User: Here are a target, a RimI-like acetylase from Actinomycetes, and an 86-residue minibinder. How does the starting design sit?

Target: MTVEIRPAVPAEYDAVGELTVEAYSHDGFVRGEYAMTLRAAADRAAKAELWVAADASGLLGTVTYCPVGSVYREIGRDDEGEFRMLGVAGRARGLGIGTALTEHCISRTRELGQRRIVMSSAVYMTTAHRIYERLGFVRLPERDWSPIPGVDLYAFALDL

Starting design: NEARKEFREALQDLIDTAAEFGGNMPDEYKELAEKAKKEDPFEVFKEFLELMKEDFSSSDNPPSDEQKIVLAEMVRYVRRLARSLQ

Backbone model:
């Protein structure tokens, strides 16, 4: 069983969008503009880097790498990598796909000559936080932010 | 231009949704929604964020956790559209 991590191709965009919505729906409240954002894989591929993990059976997971200049960036500074929207298909959980996609984002950051990768994640996404901690990400509290009062996103960083 | 129209529409939807979820300042949100149709949408968005902070900090009946998550994601979407227009 050989898993490939590669850019999504246009024929896959609808499937990537559905995978992302499904993965995030398991963690809670996916509706309205959030669901539209998660489903909009073509927009992410055009304005960021849309990566997939796939094997012979199909798509296993996805992540959006947000290089400097991408409108998808939220907390990254010009000398840092950033990623968002990590999602793993339900049938692929327990196979290390989330870890592999995160490691890919780390490698992309090194390839771009940057020495730190960051991301922010909602407090309630505890499964994803465990992946980040296992890979050596640490809290970056000065980058925590709140789109509205009462909804908090925790920032994490990994120095490379 | 189409990108600016999308930004105004998303901003309008955000303000209208906040008015439906917020219980303390419905008239203020409605006035801001009218401003969003004609005035500078970047300035209206800034005004909206300040109004929402005031509403949430003084409210005896704040939005539910689910409603807050919806609003937060709408704000993140509107911010992304604003940045694309920079």
């Amino acid at each position: 069983m050989t898993v490939e991590i590669r850019p999504a191709v246009p024929a896959e965009y609808d499937a990537v969008g559905e995978l992302t919505v499904e993965a995030y729906s398991h963690d809670g409240f996916v509706r309205g503009e959030y669901a539209m954002t998660l489903r909009a894989a073509a927009d992410r591929a055009a304005k960021a880097e849309l990566w997939v993990a796939a094997d012979a059976s199909g798509l296993l997971g996805t992540v959006t790498y947000c290089p400097v200049g991408s409108v998808y960036r939220e907390i990254g500074r010009d000398d840092e990598g950033e990623f968002r929207m990590l999602g793993v298909a339900g049938r692929a959980r327990g196979l290390g796909i989330g870890t592999a996609l995160t490691e890919h984002c780390i490698s992309r950051t090194r390839e771009l000559g940057q020495r730190r990768i960051v991301m922010s994640s909602a407090v309630y996404m505890t499964t994803a936080h465990r992946i980040y901690e296992r890979l050596g990400f640490v809290r970056l509290p000065e980058r925590d932010w709140s789109p509205i009062p009462g909804v908090d996103l925790y920032a994490f960083a990994l120095d490379l | 231009n189409e990108a600016r129209k999308e930004f105004r529409e998303a901003l309008q939807d955000l303000i209208d949704t906040a008015a439906e979820f917020g219980g303390n300042m419905p008239d203020e949100y409605k006035e801001l929604a009218e401003k969003a149709k004609k005035e500078d949408p970047f300035e209206v968005f800034k005004e909206f964020l300040e109004l929402m902070k005031e509403d949430f900090s003084s409210s005896d009946n704040p939005p539910s956790d689910e409603q807050k998550i919806v609003l937060a994601e709408m704000v993140r979407y509107v911010r992304r559209l604003a940045r694309s227009l920079q």

Expert: It binds mainly through helix 4 in the model. Binder M52 and F56, from helix 3, join K68, A72 and V75 around target loop residue I148. Binder R76 forms a salt bridge with target E74 and lies against W145 and P147, near the like-charged R84. All structures and binding outcomes here are computational estimates, with nothing measured.

User: What does M52->I + E73->G do?

Expert: The modelled interface improves, and this variant becomes the template. The branched I52 only grazes target I148, which methionine leaned on, and G73 gives up most of glutamate's contact with target Y34. Binder L71 replaces F56 against I148. These contacts don't explain the gain or single out either change.

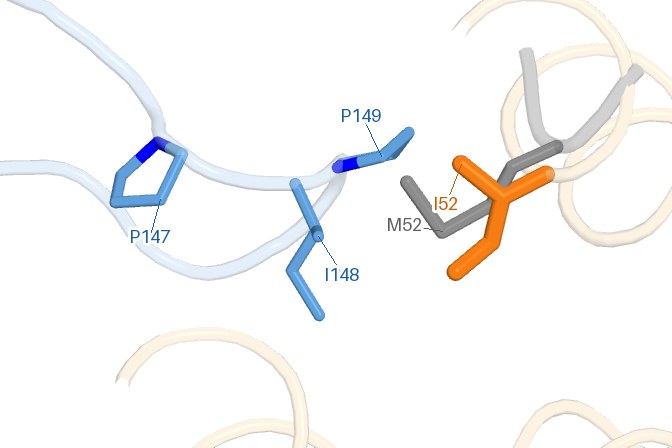
M52->I near target P147, I148 and P149, with the old side chain gray, the new one orange and target residues blue. Dashes in these pictures mark polar contacts in a single prediction; some don't hold up in repeat predictions, and the text doesn't count them.

User: And R76->K in helix 4?

Expert: It is predicted to bind far worse. Lysine keeps the salt bridge to target E74 and the contacts with W145 and P147, while binder I69 leaves target F29. Charge alone seems insufficient; arginine's longer reach and flat tip may fit this site better.

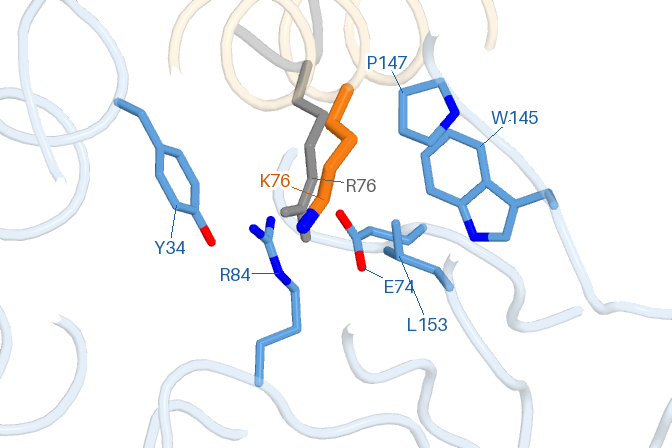
R76->K with target E74, R84, W145 and P147.

User: What about R83->K, further along that helix?

Expert: This variant is superior by the score and becomes the template. Lysine preserves arginine's hydrogen bond to the backbone of target R73. Nearby, binder R80 moves from target D43 and K47 toward R84, losing a salt bridge, so the reason for the gain is unclear.

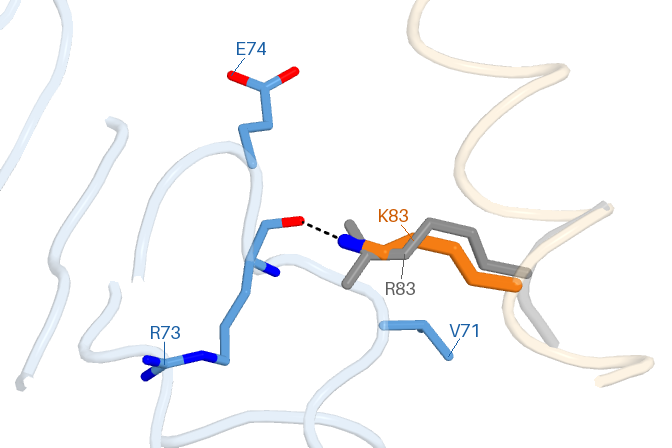
R83->K beside target V71, R73 and E74.

User: How does S84->A fare?

Expert: The prediction is essentially unchanged, so the template stays. Either small side chain only brushes target V71, suggesting that the hydroxyl contributes little here.

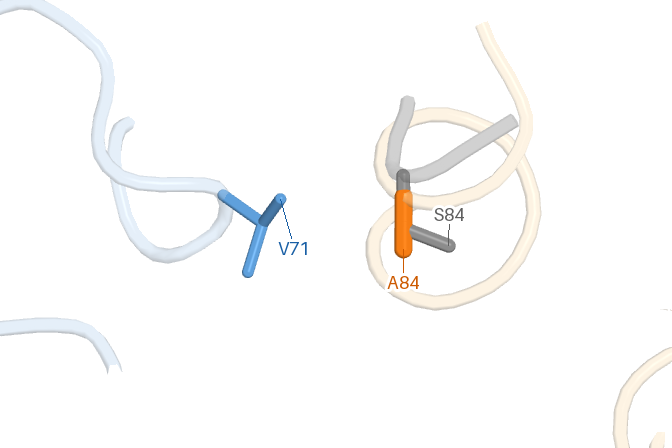
S84->A near target V71.

User: What happens with K53->F + E66->A + K83->R?

Expert: The modelled interface deteriorates sharply. F53 adds target I148 to lysine's contact with P149, but the short A66 loses glutamate's contact with target F29. R83 keeps the backbone hydrogen bond while undoing an earlier helpful change. That reversal may contribute, though the three effects can't be separated.

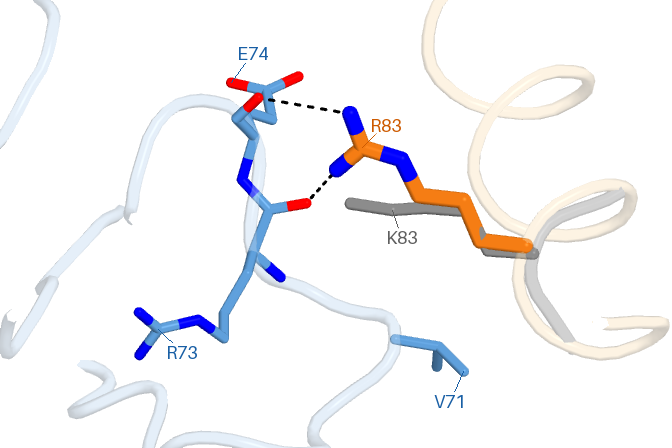
K83->R beside target V71, R73 and E74.

User: And K53->R + V70->D?

Expert: The pair is predicted to be harmless, without displacing the template. R53 rests on target P149 as lysine does. Where valine skims target F29 and R31, D70 forms a salt bridge with R31, perhaps too exposed to water to add much.

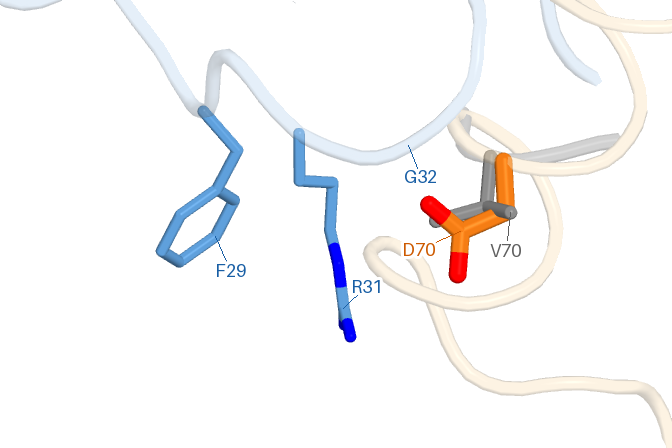
V70->D near target F29, R31 and G32.

User: What about K53->Q + E66->K + R80->V?

Expert: This is expected to be a stronger binder, and it becomes the template. Q53 eases away from target P149. Position 66 trades target F29 for hydrogen bonds to the backbone of H26 and D27, whose carbonyls would suit lysine. V80 keeps contact with target Y72 while removing a positive charge near R84.

The pose also shifts, bringing in helix 1: binder D13 pairs with target R39, and F21 meets V30. No single change can take the credit.

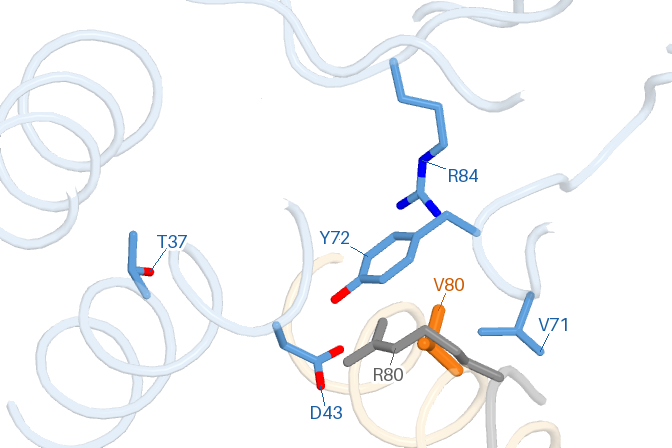
R80->V with target D43, V71, Y72 and R84.

User: How about K5->R + D13->R + F56->L?

Expert: Predicted binding holds level, and the template stays. Position 5 has no steady target contact either way. R13 exchanges the salt bridge with target R39 for contact with M36, and L56 covers target I148 and P149 as phenylalanine does. That salt bridge therefore looks dispensable.

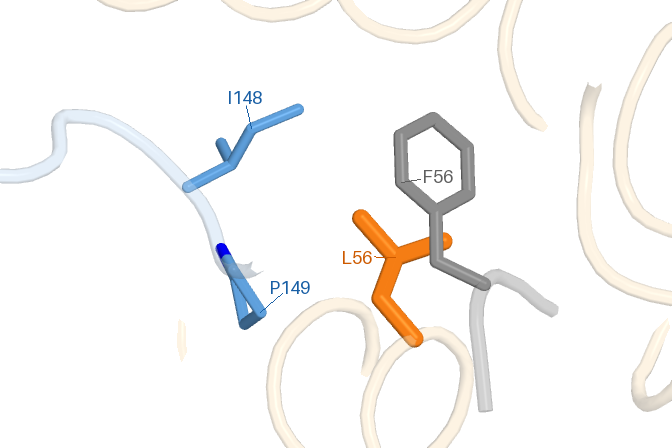
F56->L against target I148 and P149.

User: What does K68->L + Y77->I + V80->M do?

Expert: It is far inferior by the score, and its placement is too uncertain to describe new contacts. In the template, K68 touches target G150, Y77 lies across the target helix at M36, A40 and D43, and V80 meets Y72. Disturbing any of these could be responsible.

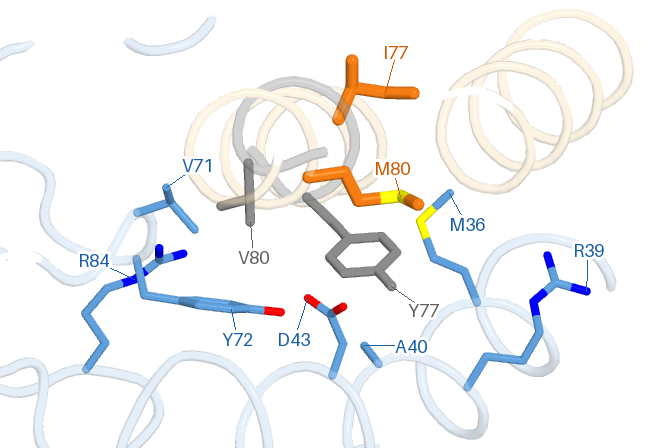
Y77->I + V80->M laid onto the template's pose, near target M36, A40, D43 and Y72.

User: And F21->Y in helix 1?

Expert: The modelled interface is about as good, so F21 stays. Both rings lie against target V30, and the added hydroxyl appears merely tolerated.

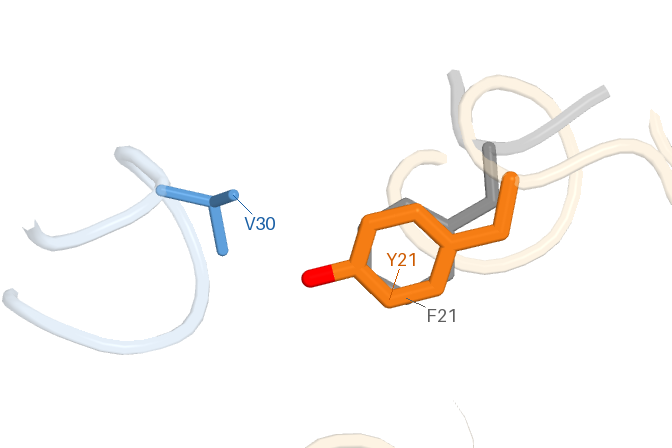
F21->Y beside target V30.

User: What comes of K35->R + Y77->D?

Expert: The variant is predicted to bind worse. Position 35, in helix 2, makes no lasting target contact. D77 keeps target M36 and hydrogen-bonds to T37, but cannot span A40 and D43 as tyrosine does, and helix 1 loses its contacts with R39 and V30. Losing the ring is the likelier cause.

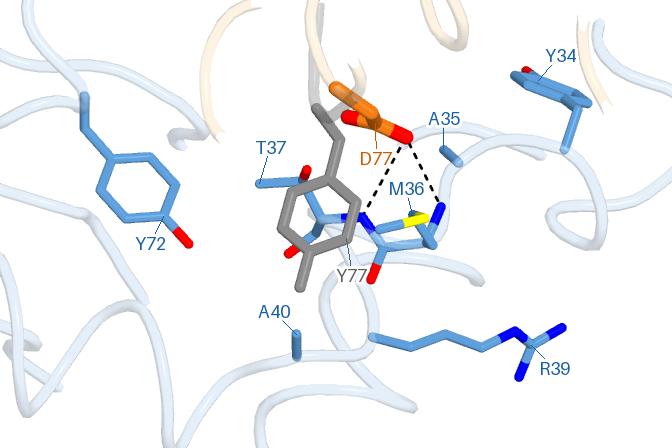
Y77->D near target M36, T37, R39 and A40.

User: What about F21->M + K66->Q + Y77->F?

Expert: A much weaker binder is expected. Position 21 moves from target V30 to F29. Q66 hydrogen-bonds to target H26 but loses lysine's bond to the D27 backbone, and F77 swaps target M36 for R39. Keeping a ring at 77 doesn't protect this combination, though the cause remains unresolved.

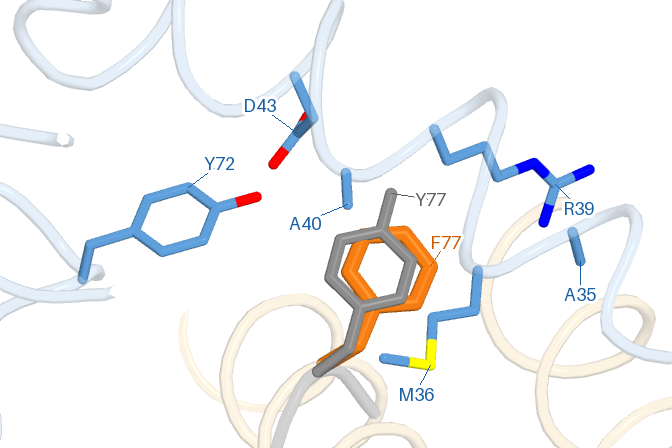
Y77->F near target M36, R39, A40 and D43.

User: And V80->Y?

Expert: This change is predicted to be very harmful. Tyrosine keeps target Y72, adds V71 and hydrogen-bonds to D43 and K47. However, binder D13 loses target R39 and approaches the like-charged E33, while F21 leaves V30. The bulky ring may win local contacts by pushing the whole binder out of position.

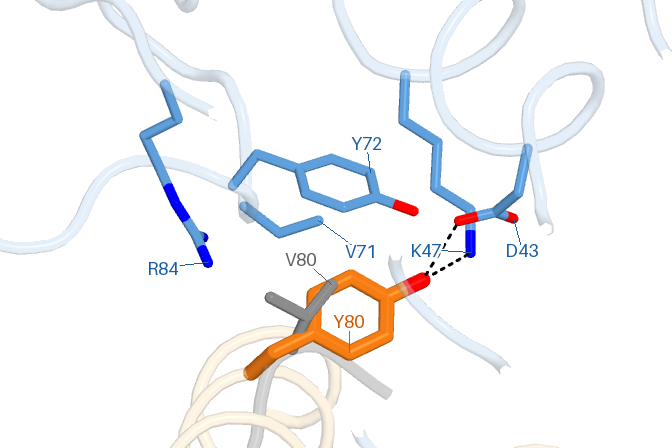
V80->Y among target D43, K47, V71 and Y72.

User: How does R76->L fare?

Expert: The modelled interface deteriorates. Leucine keeps the nonpolar contacts with target W145 and P147 and avoids the like charge of R84, but forfeits the E74 salt bridge. Since lysine also falls short in an earlier template, the site seems to favor arginine's shape and charge together.

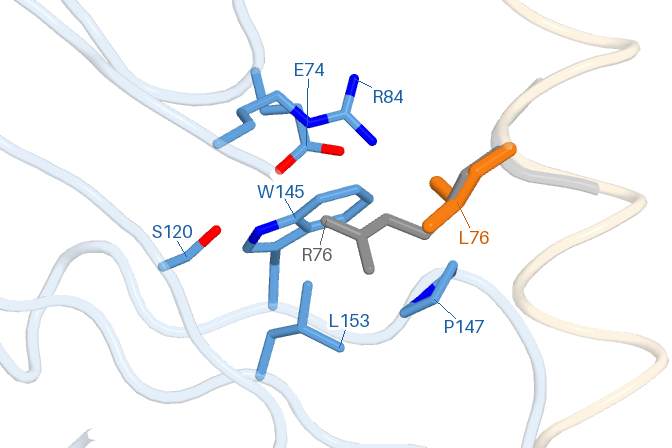
R76->L with target E74, R84, W145 and P147.

User: What about F56->L + S84->A?

Expert: It is on a par with the template by the score and isn't carried forward. Leucine again covers target I148 and P149. A84 trades serine's hydrogen bond to target K47 for contact with K47 and V71. Both positions appear somewhat forgiving.

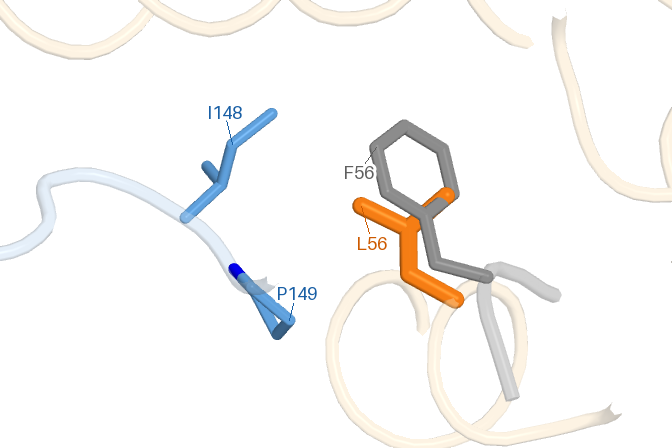
F56->L against target I148 and P149.

User: And R76->V + L81->F?

Expert: Predicted binding is far worse. V76 still touches target W145 and P147 but cannot pair with E74. F81 presses against target D43, which leucine only skims, and binder Y77 loses that contact. Removing the arginine probably hurts, and the new ring may add crowding.

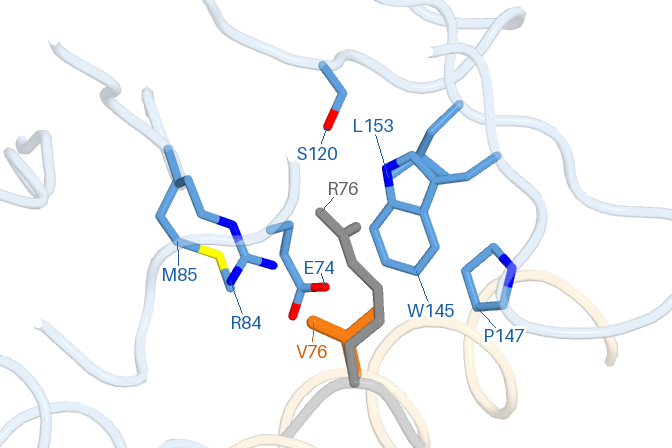
R76->V with target E74, R84, W145 and P147.

User: What does S57->T do?

Expert: The prediction hardly moves, so serine stays. Neither side chain makes steady contact with the target from this spot in helix 3.

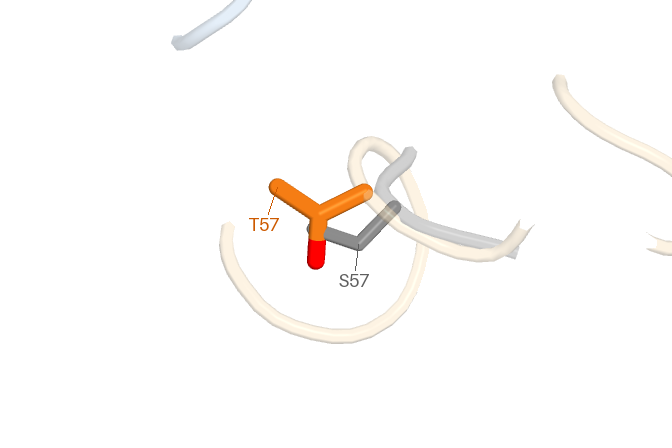
S57->T, with no target residue close enough to draw.

User: Which design is best overall, and what does this target want?

Expert: The best carries M52->I + K53->Q + E66->K + E73->G + R80->V + R83->K. It is predicted to bind far better than the start, with a confidently modelled interface.

Final design: NEARKEFREALQDLIDTAAEFGGNMPDEYKELAEKAKKEDPFEVFKEFLELIQEDFSSSDNPPSDKQKIVLAGMVRYVRVLAKSLQ

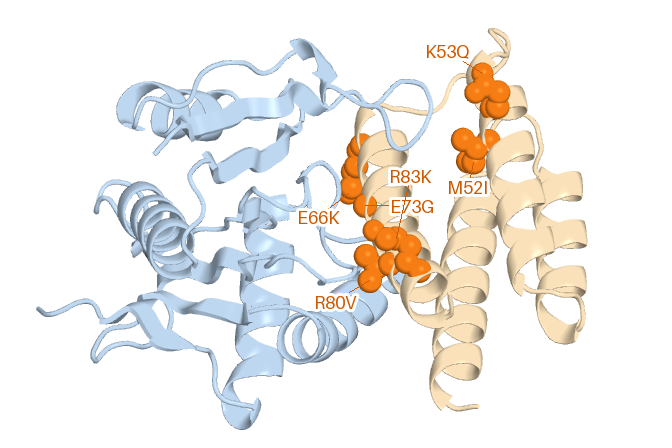
The final complex, with the target pale blue, the binder pale orange and the changed side chains as orange spheres.

The predictions favor an interface carried by helix 4. Most clearly, they favor arginine at binder 76, pairing with target E74 while lying against W145 and P147. Lysine at 83 suits the target backbone at V71 and R73, and compact valine at 80 suits Y72. Tyrosine at 77 along the target helix and lysine at 66 by the H26 and D27 backbone also look preferable, though they are only tested in combinations.

Nonpolar side chains at binder 52, 56, 72 and 75 surround target I148, with phenylalanine or leucine acceptable at 56. Either phenylalanine or tyrosine at 21 covers target V30, while 57 and 84 tolerate small swaps.

The predictions argue against replacing R76, even with lysine, against a bulky ring at 80, and probably against shrinking Y77. An added salt bridge or hydrogen bond is not enough in itself, especially if it costs contacts elsewhere.